Side-chain swaps in a nanobody against a DUF2442 domain protein

An arginine on a strand of the target, a DUF2442 domain-containing protein from Haliscomenobacter sp., offers a positive charge beside the hydrocarbon side chains of a leucine and an isoleucine. The binder facing this site is a nanobody of 118 residues. The structures and binding effects described here all come from prediction, and none has been measured.

Target sequence: MIHLIKSILHVEPYTITVRYNTGEILAIPFKERLQTWATSPDSPFSQLLQEDYFTQVQLDPEAETLVWPNGLDFCPDTLHDWALEAATPVSATPH

Starting nanobody: QVKLEESGGGLVQAGGSLRLSCAASGSVSSIDVVGWFRQAPGKEREFVADIEIGNGSTYYADSVKGRFTIYRDNYKNTVYLQMNSLKPEDTAVYYCNAYDIPSEVQYWGQGTQVTVSS

Modelled complex:
């Protein structure tokens, strides 16, 4: 199934809650991945680590995914995987 | 903590109309989004429509745009789904869903059957 983002419901650094075409409402975590990919001050991922820049995220209505003013976007299926991975509890370890 | 009760389902001829109601009780002040999903036998549950409680913004699945209208009662903790121009393919169990964004908790109703005969 193809996952597409239909709306942004809440933004906080560094978590974005979205509505998918499946009707799912999921919180997408960004912080750890952005830290891994922001390998230099000039990286576009380093811009997203600035809290006031991160909150400028918008929905691209044609691509149906998240986009930032610097043009950085992410595959909505990939973002869906991130959200599910973060939400899956380890049975022996309570969150 | 939040209970959702659907009503208004039933049997209707193609081209007819029904209005579904979702009444919320309990800790309802934290609910940010209320919506409807449906599931036909042998199919996956699919999104129908939702409404953001704070600002009244609505969203619809493409298959129901122009035929279905979601709205809330400003007086009650109730969300309605007006279904017009019903088709046999709208036949499903319709579930109300409520989402509390800060807690990331969803609540589901028990479902109400809508049957559209051709």
């Amino acid at each position: 199934m193809i996952h597409l983002i239909k709306s942004i419901l809440h933004v906080e650094p560094y978590t974005i809650t979205v509505r998918y075409n499946t009707g799912e409402i999921l919180a997408i975590p960004f912080k750890e991945r952005l830290q891994t990919w922001a390998t230099s001050p000039d990286s576009p991922f380093s811009q997203l680590l600035q809290e006031d820049y991160f909150t400028q995220v918008q929905l691209d209505p044609e691509a149906e995914t998240l986009v930032w003013p610097n043009g950085l976007d992410f595959c909505p299926d990939t973002l869906h995987d991130w959200a599910l991975e973060a939400a899956t509890p380890v049975s022996a370890t309570p969150h | 903590q939040v209970k959702l009760e659907e009503s208004g389902g039933g049997l209707v001829q193609a081209g007819g109309s029904l209005r579904l109601s979702c009444a919320a009780s309990g800790s309802v002040s934290s609910i940010d989004v209320v919506g409807w999903f449906r599931q036909a036998p042998g199919k996956e549950r699919e999104f129908v429509a939702d409404i953001e409680i704070g600002n009244g913004s609505t969203y619809y699945a493409d298959s129901v745009k122009g035929r279905f209208t979601i709205y809330r009662d400003n007086y009650k903790n109730t969300v309605y789904l007006q279904m017009n121009s019903l088709k046999p393919e709208d036949t499903a169990v319709y579930y109300c869903n409520a989402y509390d964004i800060p807690s990331e908790v969803q609540y589901w109703g028990q479902g109400t059957q809508v049957t559209v005969s051709s």

Numbering runs sequentially along each chain, with no antibody scheme. In the starting model, binder D50 in CDR2 forms a salt bridge with that arginine, target R19. Framework residues F37 and F47 lie against target G23, and F47 also meets R19. Binder V33 and Y99 rest on target I25, E52 on target L9, I101 on target L9 and H10, and Y59 on target S7. Each step makes one swap in the incumbent, the best design so far, and is compared with it.

Step 1. Y59K, in CDR2, is predicted to bind more weakly. The tyrosine lies against target S7, whereas the lysine variant cannot be placed on the target with confidence. Losing the broad ring may be costly, and a positive charge is probably unwelcome near target K6 and R19. Y59 stays.

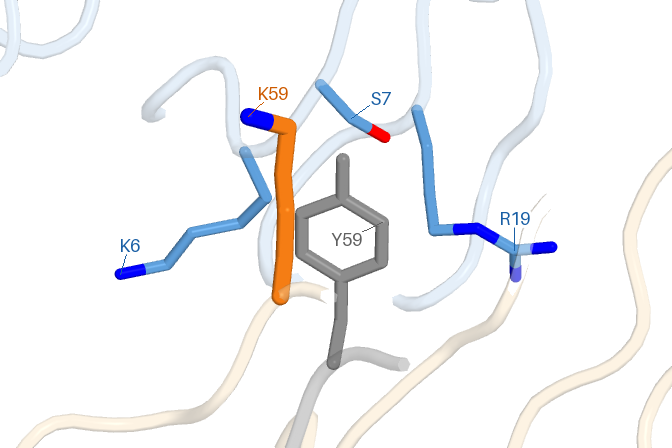
Y59K near target K6, S7 and R19, with the old side chain in gray, the new one in orange and target residues in blue. Only one of the repeated predictions is pictured each time, with dashes for its possible hydrogen bonds; only those that persist from model to model count as bonds in the text.

Step 2. E104Y, in CDR3, leaves predicted binding about the same. The glutamate only grazes target A27. The tyrosine hydrogen bonds to target E12 and touches T15, A27 and V90, but binder F37 loses its contact with target G23, and D50 no longer nestles against R19. Gains at the edge may be cancelled by losses at the centre. The incumbent keeps E104.

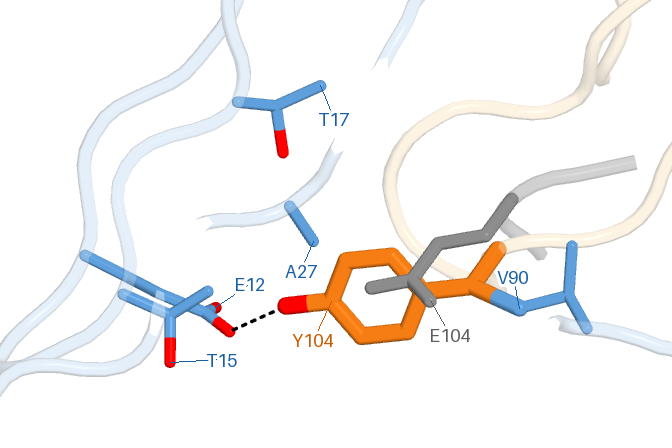
E104Y with target E12, T15, T17, A27 and V90.

Step 3. With Y99R, in CDR3, predicted binding is weaker. The tyrosine rests on target I25, and the arginine variant has no reliable bound arrangement. A flexible, charged side chain is likely a poorer cover for isoleucine than a flat ring, and it may also repel target R19. The swap is dropped.

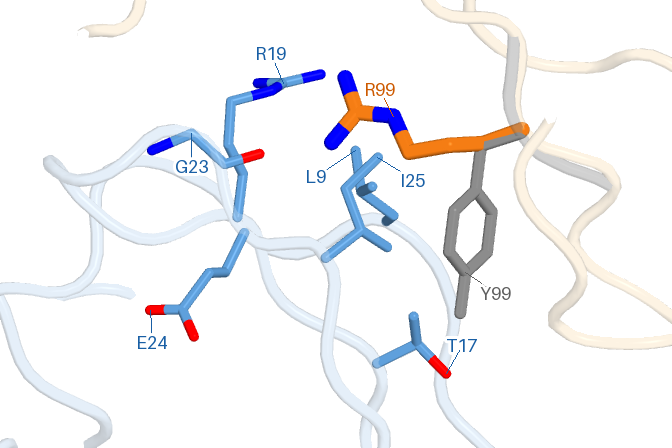
Y99R laid onto the earlier pose, with target L9, T17, R19, G23, E24 and I25.

Step 4. D50Y, in CDR2, comes out behind in the prediction. The aspartate sits against target R19 and pairs with its charge. Tyrosine cannot make that salt bridge and needs much more room, which may be why the modelled complex becomes uncertain. D50 remains.

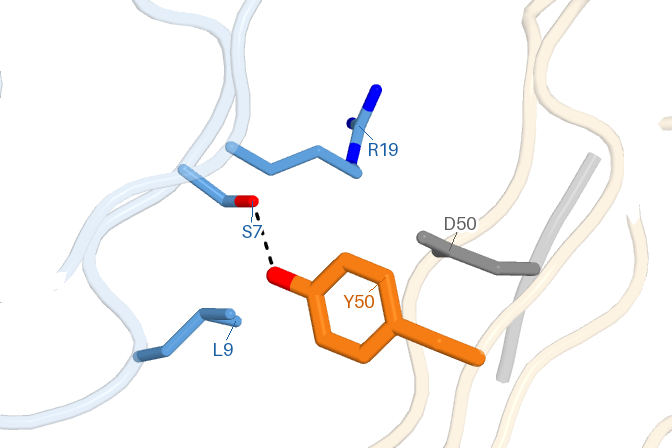
D50Y with target S7, L9 and R19.

Step 5. D50E is predicted to bind more weakly. Glutamate keeps the negative charge that meets target R19, yet the variant finds no convincing position on the target. Charge alone seems insufficient, since one extra methylene may carry the carboxylate past the spot where it pairs well. The incumbent is unchanged.

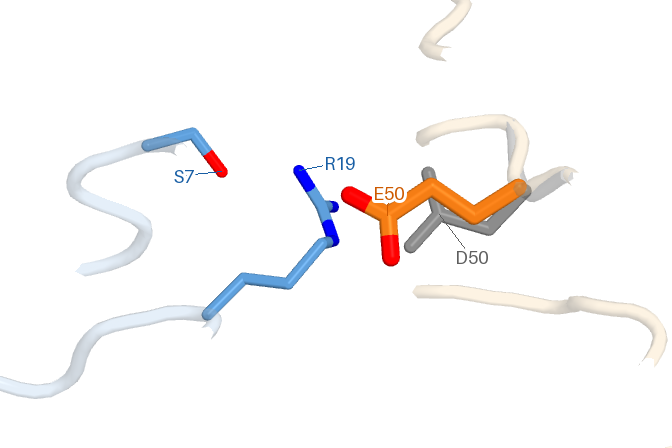
D50E laid onto the earlier pose, with target S7 and R19.

Step 6. Y59M makes no real difference to predicted binding. In place of the tyrosine's contact with target S7, methionine reaches K6, R19 and N21. It is about as long as lysine but uncharged, which supports the idea that charge is the trouble in step 1. With no clear gain, Y59 is retained.

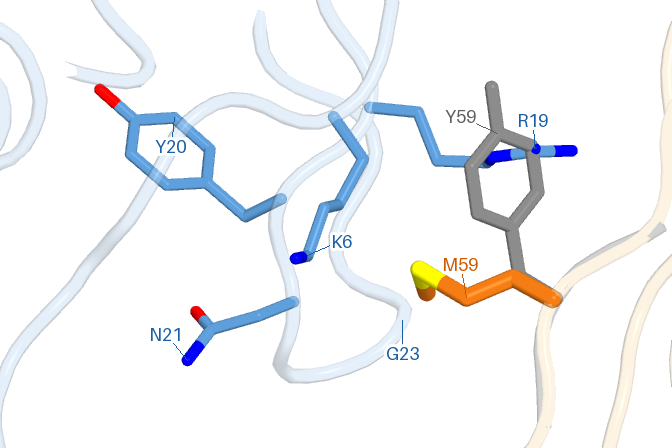
Y59M, with the old binder laid onto the new pose, beside target K6, R19, Y20, N21 and G23.

Step 7. For V33E, in CDR1, the prediction is weaker binding. Valine makes a nonpolar contact with target I25, while the glutamate variant yields no dependable complex. Although target R19 is nearby, a longer side chain ending in a carboxylate probably fits poorly against this hydrophobic patch. V33 stays.

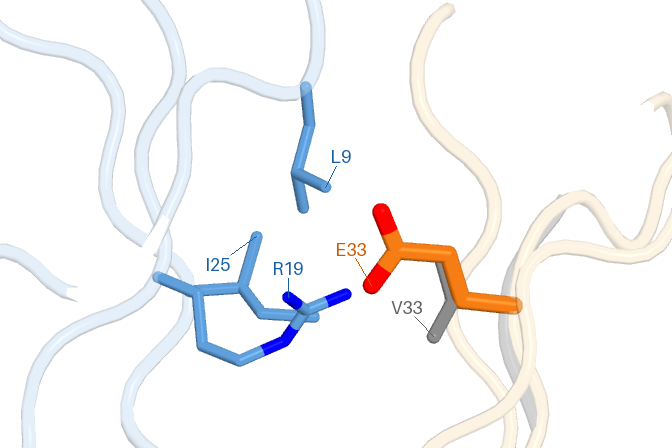
V33E laid onto the earlier pose, with target L9, R19 and I25.

Step 8. I101V, in CDR3, falls behind the incumbent in the prediction. Isoleucine touches target L9 and H10, and with valine the placement of the binder is in doubt. The side chain is only one carbon smaller, so the position may depend on reach to meet this strand. The swap is discarded.

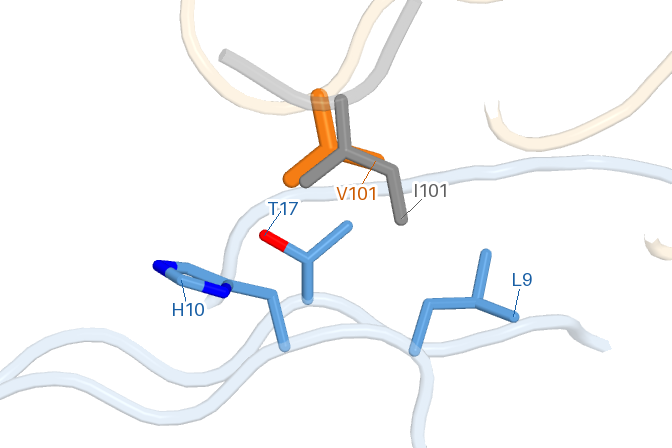
I101V with target L9, H10 and T17.

Step 9. V33L is predicted to bind more weakly. Leucine preserves the nonpolar character that suits target I25, but no trustworthy pose emerges to replace the valine's. Since both glutamate and leucine lose here, the space may call for a compact side chain that branches close to the backbone. Valine is kept.

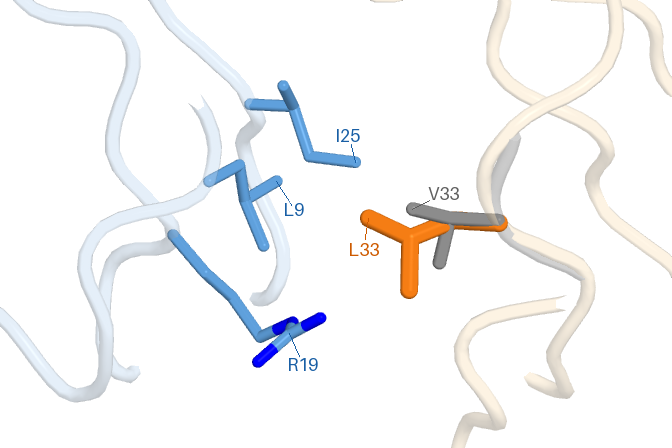
V33L laid onto the earlier pose, with target L9, R19 and I25.

Step 10. With Y59W, predicted binding is stronger. Where tyrosine meets target S7, the larger indole lies against K6 and R19, whose long side chains can favorably line an aromatic face. The neighbours adjust too. Binder E52 gains a salt bridge to target R19, while F47 and D50 lose their close packing against it, though D50 keeps its salt bridge. The ring and the new charge pair may both contribute. Y59W is carried forward into a new incumbent.

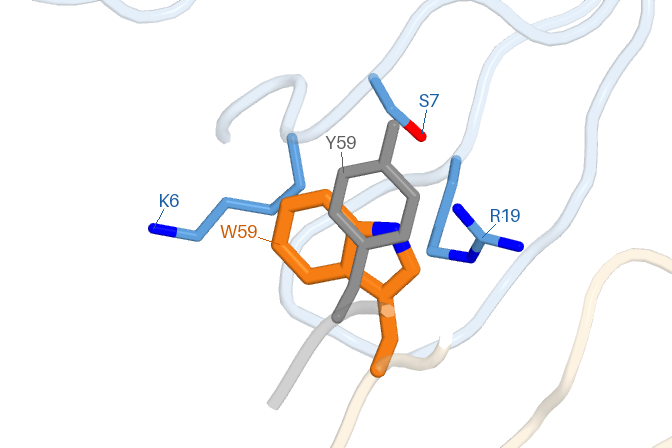
Y59W with target K6, S7 and R19.

Step 11. D50E, made this time alongside W59, comes out far behind in the prediction. The aspartate is salt-bridged to target R19, and lengthening it again leaves the binding mode unresolved. Having E52 on the same arginine does not appear to relax the need for a short acid. D50 stays.

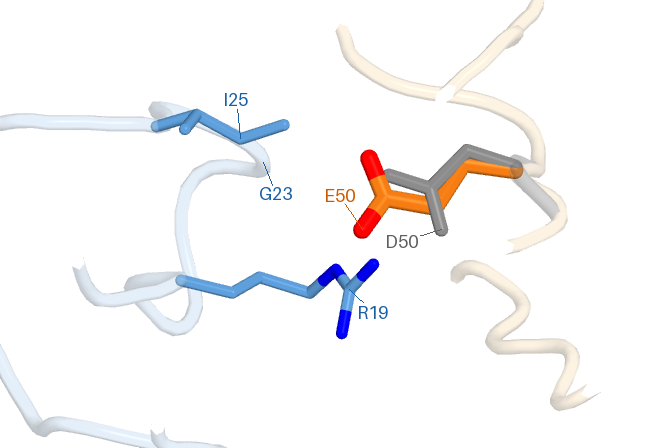
D50E laid onto the earlier pose, with target R19, G23 and I25.

Step 12. D50T is predicted to bind much more weakly. Threonine is close to aspartate in size and can hydrogen bond, but it has no charge to offer target R19, and the variant lacks a credible pose. Being small and polar is apparently not enough. The swap is dropped.

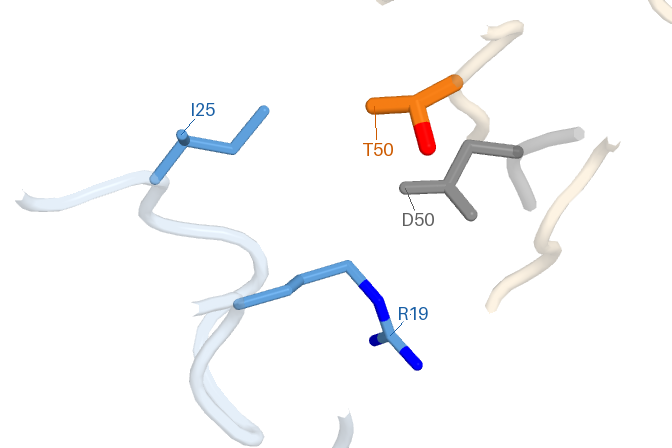
D50T with target R19 and I25.

Step 13. For D50Y in the W59 design, predicted binding is far weaker. A bulky neutral ring replaces the salt-bridge partner of target R19, and the model cannot settle on a complex. Taken together, the swaps at this position suggest that both the charge and the length of aspartate matter. The incumbent keeps it.

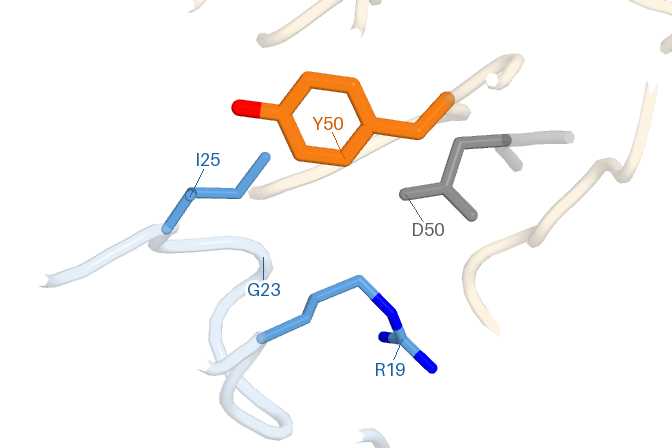
D50Y with target R19, G23 and I25.

Step 14. E52L, in CDR2, is predicted to bind more tightly. The glutamate touches target L9 and forms a salt bridge with R19. Leucine gives up the bridge but keeps the L9 contact, plausibly a better match between two nonpolar side chains. The pose also shifts. Binder V33 moves from target I25 to L9, F37 gains R19, F47 trades G23 for K6, and W59 leaves K6. The benefit may therefore come from the whole reseated interface. E52L joins Y59W in the incumbent.

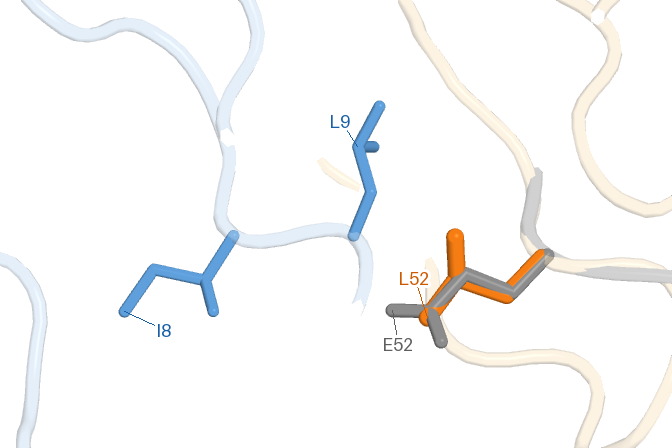
E52L, with the old binder laid onto the new pose, beside target I8 and L9.

Step 15. N97L, in CDR3, lands far behind in the prediction. In the shifted pose, the asparagine hydrogen bonds to target R19. Leucine is similar in size but cannot accept that bond, and its variant is not confidently placed. The arginine's charged tip likely needs a polar neighbour here, so the kind of swap that helps beside target L9 does not transfer. N97 remains.

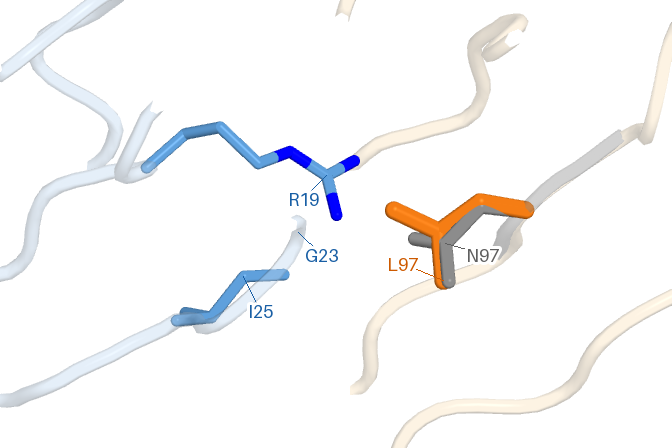
N97L laid onto the earlier pose, with target R19, G23 and I25.

Step 16. I101K is predicted to bind much more tightly. Isoleucine by now touches only target H10, and lysine keeps that contact. The visible gain is in CDR1, where binder D32 comes up against H10 and hydrogen bonds to it. Lysine's length fits the preference for reach suggested by step 8, and its charge may suit nearby target E12, although no salt bridge appears. The contacts only partly explain so large a change. I101K is added to the incumbent.

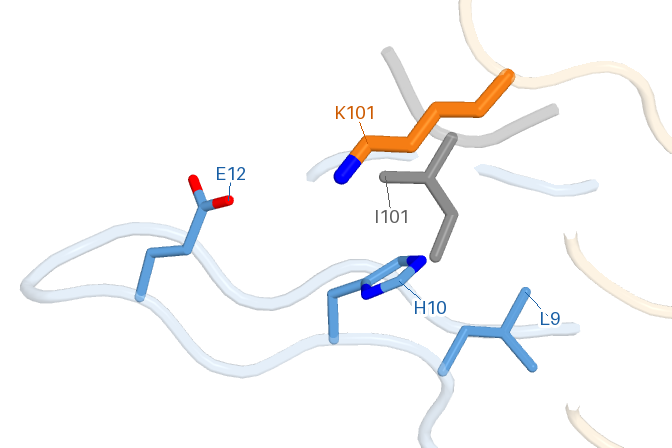
I101K with target L9, H10 and E12.

Step 17. Y99F comes out about level in the prediction. Phenylalanine rests on target I25 just as tyrosine does. Set beside the loss with arginine in step 3, this suggests that the ring does the work and the hydroxyl adds little. The incumbent keeps Y99.

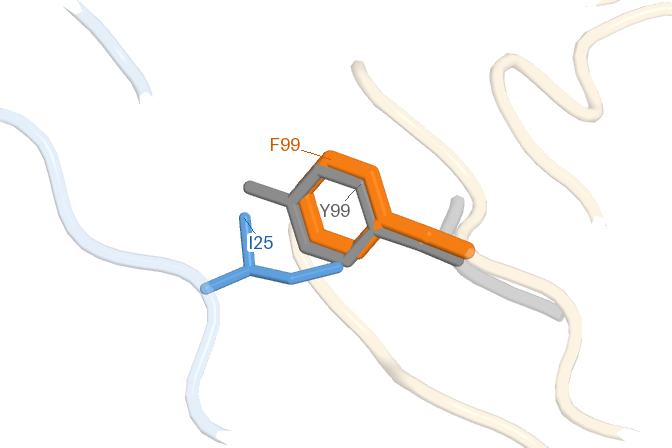
Y99F with target I25.

Step 18. With W59S, predicted binding is much weaker. In the current pose, the tryptophan spreads across target S7, I8 and L59. Serine still touches S7 and hydrogen bonds to the backbone of target K6, but it loses I8 and L59, and binder D32 no longer lies snugly against target H10. The new hydrogen bond seems poor compensation for a broad nonpolar surface. W59 stays.

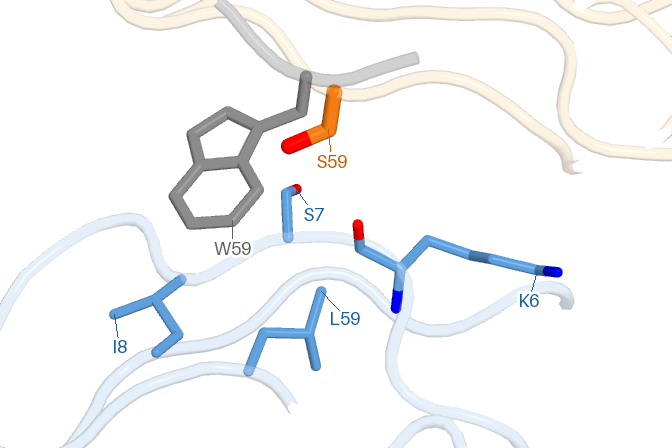
W59S with target K6, S7, I8 and L59.

The best design overall is the incumbent from step 16, carrying E52L, Y59W and I101K. It is predicted to bind far more tightly than the starting nanobody, and its interface is modelled with confidence.

Final nanobody: QVKLEESGGGLVQAGGSLRLSCAASGSVSSIDVVGWFRQAPGKEREFVADILIGNGSTWYADSVKGRFTIYRDNYKNTVYLQMNSLKPEDTAVYYCNAYDKPSEVQYWGQGTQVTVSS

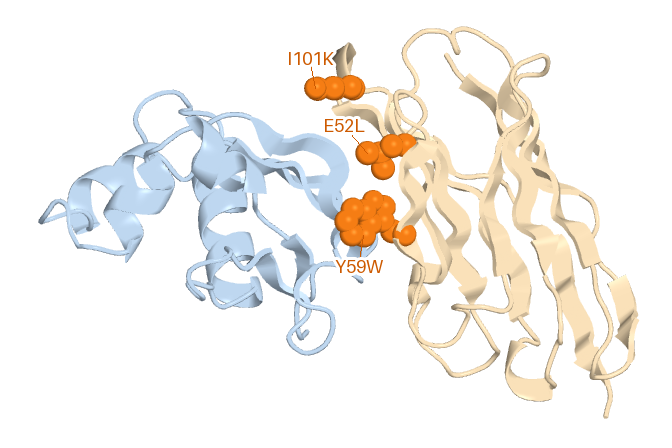
The final complex, with the target in pale blue, the binder in pale orange and the side chains that differ from the start as orange spheres.

The predictions favor a binder that surrounds target R19 with well-placed partners. Binder D50 supplies the salt bridge and also hydrogen bonds to target S7. N97 and Q106 hydrogen bond to the arginine, while F37 and F47 flank it. Position 50 appears to need aspartate, with longer or neutral replacements best avoided, and position 97 does better with its amide than with leucine. The roles of F37, F47 and Q106 rest on modelled contacts alone, as does that of E44 against target M1.

Around this polar centre, the predictions favor nonpolar cover. Target L9 is met by leucine at binder position 52 and by valine at 33, where longer side chains lose in the original pose. Target I25 takes an aromatic ring at 99, either tyrosine or phenylalanine. Binder position 59 does best with tryptophan, spanning target S7, I8 and L59. At target H10, the favored arrangement is a long lysine at 101, with binder D32 providing a hydrogen bond.

The predictions argue against positive charge at 59 or 99, against shrinking 59 or 101, and against assuming that an added contact improves binding when another is lost in exchange.